# A nanobody against a Corynebacterium DUF7426 protein

The nanobody covers a mostly helical surface of its target, a DUF7426 domain-containing protein from Corynebacterium, where nonpolar side chains lie among polar and charged ones. Every structure and binding effect described here is predicted by computation, not measured.

Target sequence: MTDFGQLQEHLDSNDVKFTLNGKEYTVDPTAQDVLKFHVHLNSSTEKTAAGQGLATFERVAHLVGSKFDTETGKITGGLLGQLMKDGATFPQLNHIVETIHIKYTSGDDLAKAYFETGSVKKALEKLNNDSQENQETGQTSGETSGDD

Starting nanobody: EVQLVESGGGLVQPGGSLRLSCAASGRTLSNLFSAWYRQAPGKGRELVAGITALDVIDYADSVKGRFTISRDNAKNTLYLQMNSLRPEDTAVYYCVAVGPPTRNGLPTSFKNVRYWGQGTLVTVSS

This is the structural model for those sequences.
């Protein structure tokens, strides 16, 4: 899609790349697709788990060039369409969707940890261990300064 | 730009209960990876519970079955219900949110920033 010379330290928008059943998958969302993803994310008013789940699936589908028909549940085209054509199971598809969502909402390190471990606990523990071993100085913490 | 304020800590007897709250401002927690961490005196920070933007929840083994993480999206608040408290649960508890820095609702980078609250002390003692 976009060829920026792939300076990993410089890149804010990495390709999505992974292997499933020995086959390598890559998608490189356009800047337009990434913008649409965040606009949709920030304008969402879903309050139920089911509504958030459907909205998240749709956001990721569009991000990776797929179409998700929320009335029929049909997915066609793009990364998700190709995964289904290649025989990905629903748990595999869902894990990939969650991983991609985490990349674009929480960052590459957490997404990679989640993809590799399949576990929220293990992914968070990996980030915690890295924090304790690496410098935490310079990170802003949420705090209220004042008279409280 | 995410500010997190914990409350609800205190002194409690073994077997007791406390509910911790983390009020967030500046960003919507339902779009972020959120967690509770704790740090006992002289120890490192450890994960207690985490919740994804998709409401996938997980717990440290030491608290599973006793603690419950939840999020109230309308109040933009993360909770930790702690039951059957033990002396080893004594720690400062921190609320954490993970997300990219943003401007006008858009990320300025895909690097994650970990936003920590100031912590709330929980003491479990006779």
């Amino acid at each position: 899609m976009t060829d920026f010379g792939q300076l990993q330290e410089h890149l804010d928008s990495n390709d999505v790349k992974f292997t499933l059943n020995g086959k390598e998958y890559t998608v490189d969302p356009t800047a337009q697709d990434v913008l649409k993803f965040h606009v949709h994310l920030n304008s969402s008013t879903e309050k139920t788990a089911a509504g958030q789940g459907l909205a998240t699936f749709e956001r990721v589908a569009h991000l990776v060039g797929s179409k998700f028909d929320t009335e029929t549940g049909k997915i066609t085209g793009g990364l998700l369409g190709q995964l289904m054509k290649d025989g990905a199971t629903f748990p595999q598809l869902n894990h990939i969707v969650e991983t991609i969502h985490i990349k674009y909402t929480s960052g590459d390190d957490l997404a990679k940890a989640y993809f590799e471990t399949g576990s929220v606990k293990k992914a968070l523990e990996k980030l915690n261990n890295d924090s304790q071993e690496n410098q935490e100085t310079g990170q802003t913490s949420g705090e209220t300064s004042g008279d409280d | 730009e995410v500010q997190l304020v914990e409350s609800g800590g205190g002194l409690v007897q073994p077997g007791g209960s406390l509910r911790l709250s983390c009020a967030a401002s500046g960003r919507t927690l339902s779009n972020l990876f959120s967690a509770w961490y704790r740090q006992a005196p002289g120890k490192g920070r450890e994960l207690v519970a985490g919740i994804t933007a998709l409401d996938v929840i997980d717990y440290a083994d030491s608290v599973k079955g006793r603690f419950t993480i939840s999020r109230d999206n309308a109040k933009n608040t993360l909770y930790l219900q702690m039951n059957s408290l033990r002396p080893e649960d004594t720690a400062v508890y921190y609320c954490v949110a993970v997300g990219p820095p943003t401007r006008n609702g858009l990320p300025t980078s895909f690097k994650n920033v970990r936003y920590w609250g100031q912590g709330t002390l929980v003491t479990v003692s006779s």

Numbering runs sequentially along each chain, not by an antibody scheme. Substitutions are always in the binder, and each variant is built on and compared with the current lead, the best design so far.

## CDR2 and the neighboring loops

Binder T52 in CDR2 grazes target V120, while binder G99 in CDR3 brushes target T105 and S106. What does T52I/G99T do?

Result: The variant ranks about the same and is set aside. I52 rests against target V120, T99 stays marginal, and binder F110 gains target K103 and D108. Extra contact alone does not ensure a better design.

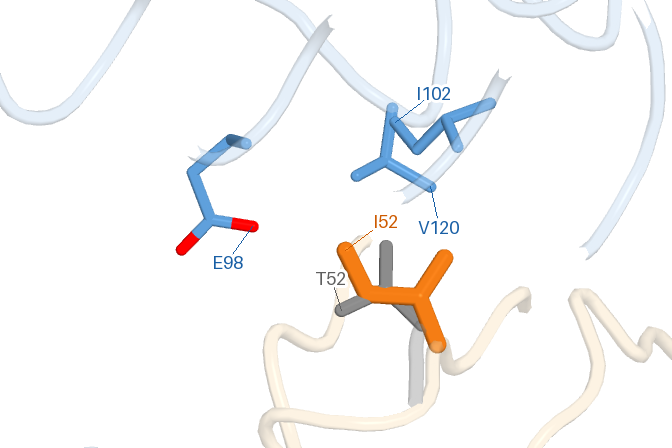
T52I, with the old side chain in gray, the new one in orange, and target E98, I102 and V120 in blue. Here and below, any dashes link polar atoms that lie close in one sampled model; only those that persist from model to model count as bonds in the text.

Binder S30 in CDR1 skims target Q52. Binder D58 hydrogen-bonds to target S119 and the K121 backbone, and lies against V120 and K121. How does S30Q/D58Y fare?

Result: It ranks worse and is dropped. Neither new residue can be placed reliably. Losing the aspartate's hydrogen bonds is a plausible cause, but the substitutions are not tested separately.

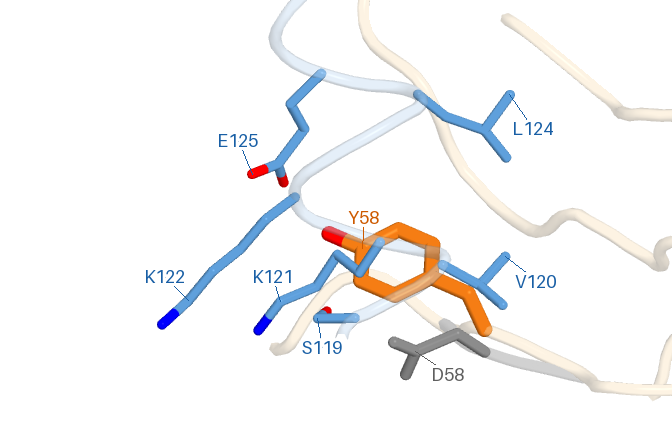
D58Y, overlaid on the earlier design's pose, with target S119, V120 and K121.

In CDR3, binder F110 leans on target D12 and Y104. What follows from the charged substitution F110R?

Result: It is predicted to be neutral, and F110 stays. The arginine forms a salt bridge with target D108 but sits near the positive K103, so attraction and repulsion may cancel.

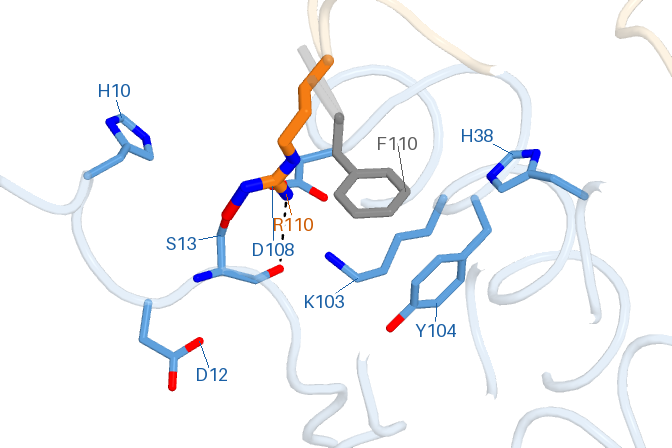
F110R with target D12, K103, Y104 and D108.

Binder G50 in CDR2 makes only glancing contact with target V120 and L124. How does G50E compare?

Result: G50E is predicted to be deleterious and is discarded. Its pose is uncertain, but a larger, charged residue probably fits poorly beside these nonpolar side chains.

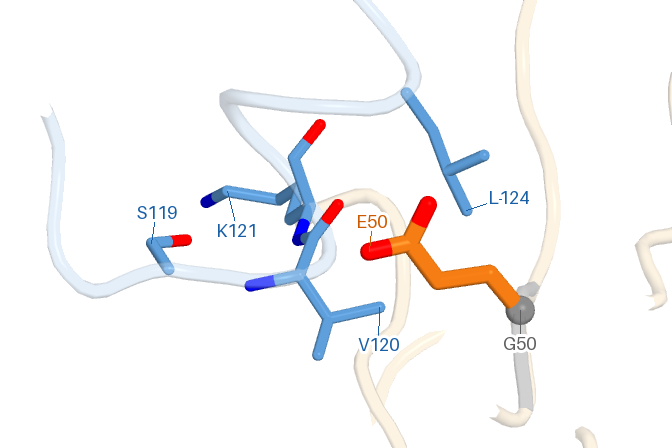
G50E, overlaid on the earlier design's pose, with target S119, V120, K121 and L124.

Binder Y59 hardly reaches target K121. What is the effect of Y59V?

Result: The ranking barely moves, and the starting design remains the current lead. Valine is just as peripheral, suggesting that the ring contributes little to the interface.

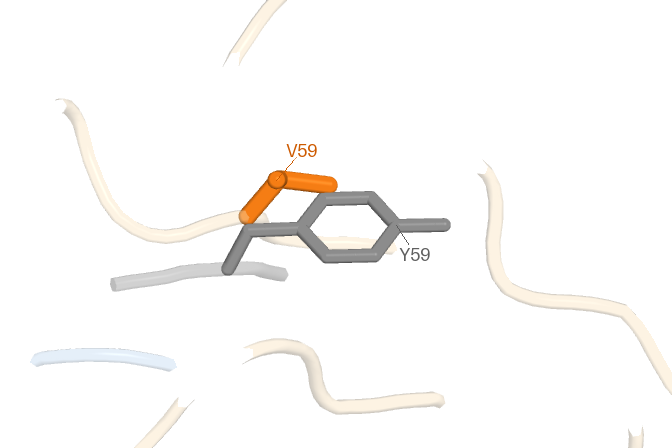
Y59V, with no target residue near enough to be drawn.

## CDR3 around target G107

Binder N112 sits against target G107, a loop residue between helical stretches. What happens with N112S?

Result: The variant ranks far better and becomes the current lead. S112 hydrogen-bonds to the target backbone at S106, G107, D109 and L110, and touches G107 and L127. Binder F110 also gains target K103 and D108. The short serine probably tucks its hydroxyl into a turn that the longer amide cannot enter.

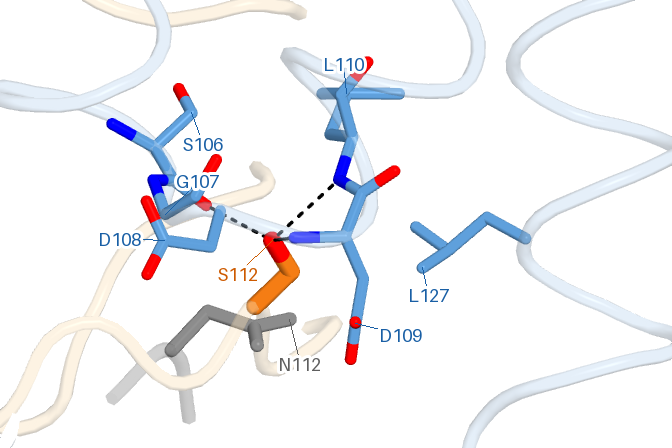
N112S with target S106, G107, D109, L110 and L127.

## CDR1 and the nonpolar patch

Binder F33 contacts target I102, L110, Y114, V120 and L124, and its backbone hydrogen-bonds to target S106. How does adding a hydroxyl, F33Y, affect the design?

Result: It ranks far worse and is rejected. Y33 keeps the backbone bond and target L110, V120 and L124, but loses I102 and Y114. The patch likely has little room for a hydroxyl, which is also costly to bury without a partner.

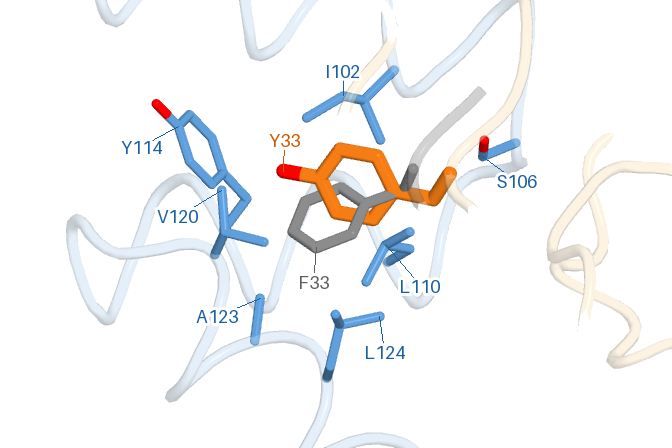
F33Y with target I102, L110, Y114, V120 and L124.

With binder F33 on that patch and binder Y59 at the fringe of target K121, what does F33Y/Y59E do?

Result: The pair ranks worse and is not kept. Y33 sits as before, and E59 scarcely meets K121. The backbone of binder R45 gains a hydrogen bond to target Q132, while binder D58 loses packing against target V120, as do binder V98 and R114 against target L127. The drop is smaller than with F33Y alone, so Y59E may soften it, though its own contacts do not show how.

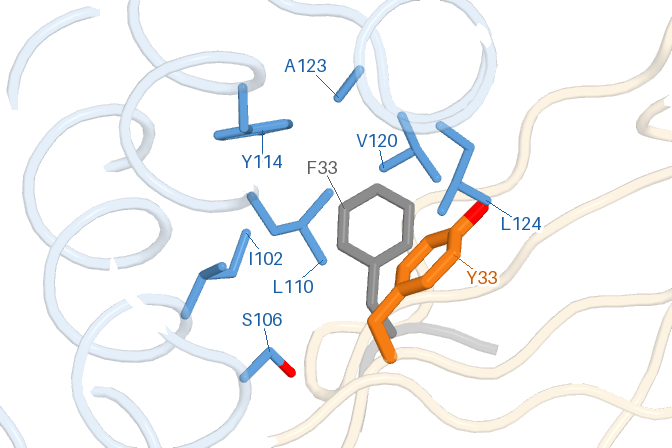
F33Y in the F33Y/Y59E variant, with target I102, L110, Y114, V120 and L124.

F33V replaces the ring that spans this patch with a small branched side chain. Where does it rank?

Result: Far better, making it the current lead. V33 keeps the backbone bond and fits against target I102, S106, L110 and L124. Binder V56 leaves target V120, but new hydrogen bonds join binder N31 to target Q52, and binder D58 and R114 to the target backbone at V120 and L124, respectively. Less bulk may let the surrounding surfaces settle together.

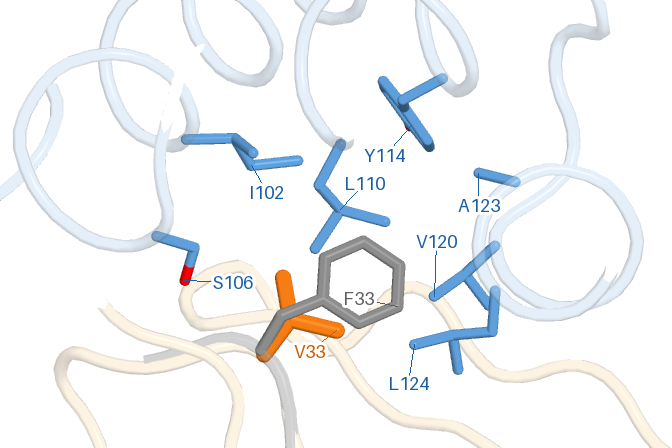
F33V with target I102, S106, L110, Y114, V120 and L124.

Binder V33 now meets target I102, S106, L110 and L124. What about V33N, similar in size but polar?

Result: It is predicted to be strongly deleterious, so valine stays. N33 hydrogen-bonds to target S106 and touches L110, but gives up I102 and L124. The bonds from binder N31 to target Q52 and binder D58 to target V120 disappear. Small size seems insufficient without nonpolar character.

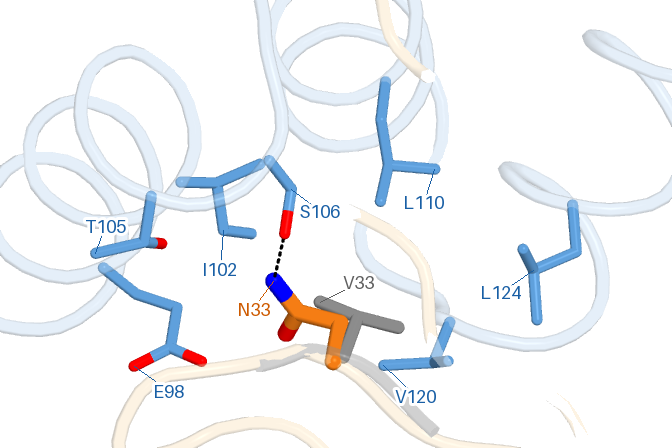
V33N with target I102, S106, L110 and L124.

## CDR3 and CDR1, from rim to center

Binder V113 has no persistent contact with the target. What does the much larger side chain of V113W bring?

Result: The ranking is essentially unchanged, and V113 is retained. Tryptophan reaches target D130 and S131, binder L32 meets target T105, and binder S112 engages target D109 further. However, binder R114 loses hydrogen bonds to target L124 and N128, which may offset these gains.

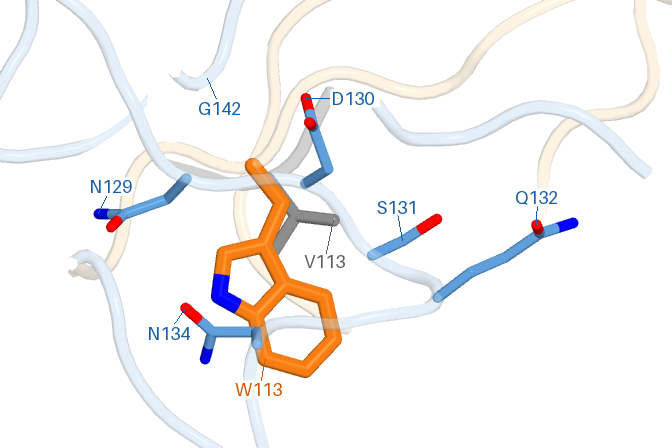
V113W with target D130, S131 and Q132.

V33L lengthens the binder side chain facing target I102, S106, L110 and L124 while keeping it nonpolar. How does it fare?

Result: Leucine ranks worse and is not adopted. It keeps the backbone bond and reaches target V120, but no longer lies against I102 or S106. Binder V56 regains target V120, while binder L47, T52 and F110 lose target E125, V120 and K103, respectively. As with the aromatic rings, extra bulk probably disturbs the fit.

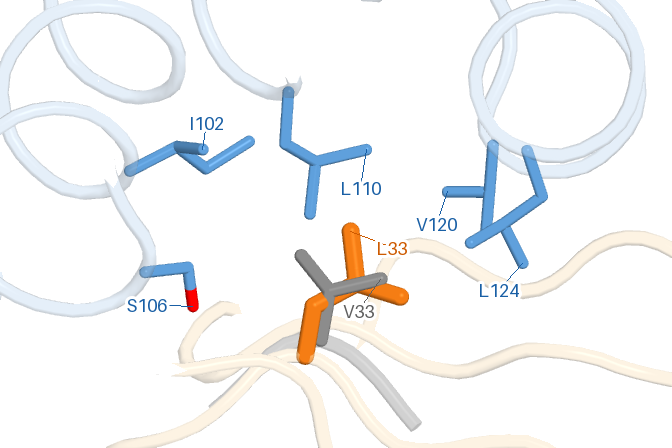
V33L with target I102, S106, L110, V120 and L124.

In CDR3, binder P100 rests on target S106, and binder Y115 on target S141. What is the effect of P100V/Y115R?

Result: The pair is predicted to be beneficial, and both substitutions enter the current lead. V100 contacts target T105 and S106 and forms a backbone-to-backbone hydrogen bond with T105, while R115 has no lasting target contact. Binder L32 gains target T105, whereas binder L47, L106 and F110 lose target E125, H38 and K103, respectively. Replacing proline frees a backbone NH, which could explain the gain, but neither substitution is tested alone.

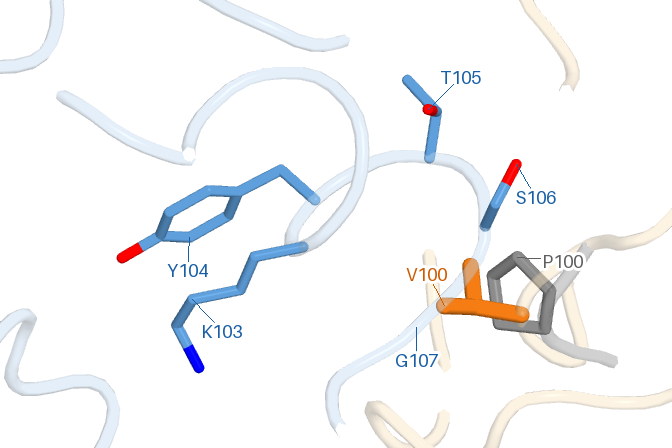
P100V with target Y104, T105 and S106.

## The tip of CDR2

Binder L54 lies against target G53, T56 and E98, and its backbone hydrogen-bonds to E98. How does L54Q compare?

Result: It ranks level with the current lead, which stands. Glutamine loses target G53, keeps the other contacts and adds a hydrogen bond to target N94, apparently an even trade.

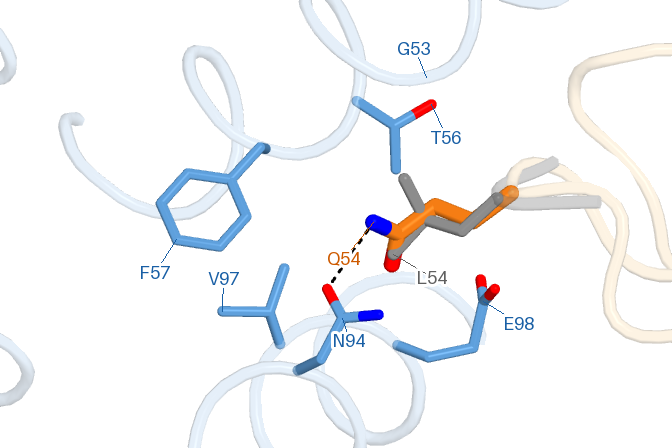
L54Q with target G53, T56, N94 and E98.

Binder D55 only brushes target A49. What does the longer acid of D55E do?

Result: The substitution is predicted to be neutral and is left out. Binder L47 regains target E125, but E55 merely skims target A49 and E98, probably too lightly to matter.

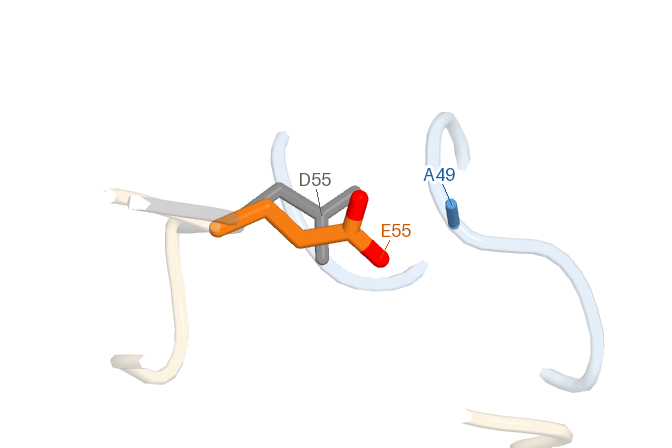
D55E with target A49.

## The whole interface

The best design carries F33V/P100V/N112S/Y115R. It ranks far better than the start, and its interface is predicted with confidence.

Final nanobody: EVQLVESGGGLVQPGGSLRLSCAASGRTLSNLVSAWYRQAPGKGRELVAGITALDVIDYADSVKGRFTISRDNAKNTLYLQMNSLRPEDTAVYYCVAVGVPTRNGLPTSFKSVRRWGQGTLVTVSS

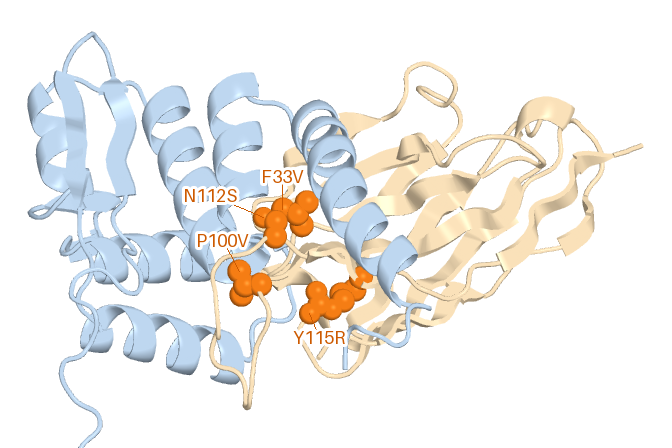
The final complex, with the target in pale blue, the binder in pale orange and the side chains of F33V/P100V/N112S/Y115R as orange spheres.

The predictions favor compact side chains at the binder's key positions: a nonpolar valine at 33 against target I102, L110 and L124, and a serine at 112 bonding to the target backbone around G107. They also favor binder V100, which pairs with the backbone of target T105, though only tested alongside R115. Binder D58, bonded to target S119, V120 and K121, appears worth keeping.

They disfavor bulkier or polar residues at binder position 33, glutamate at 50, and the S30Q/D58Y pair. The single substitutions tried at binder positions 54, 55, 59, 110 and 113 make little difference. In these models, the target rewards a close nonpolar fit and hydrogen bonds to its backbone more than added contact at the rim.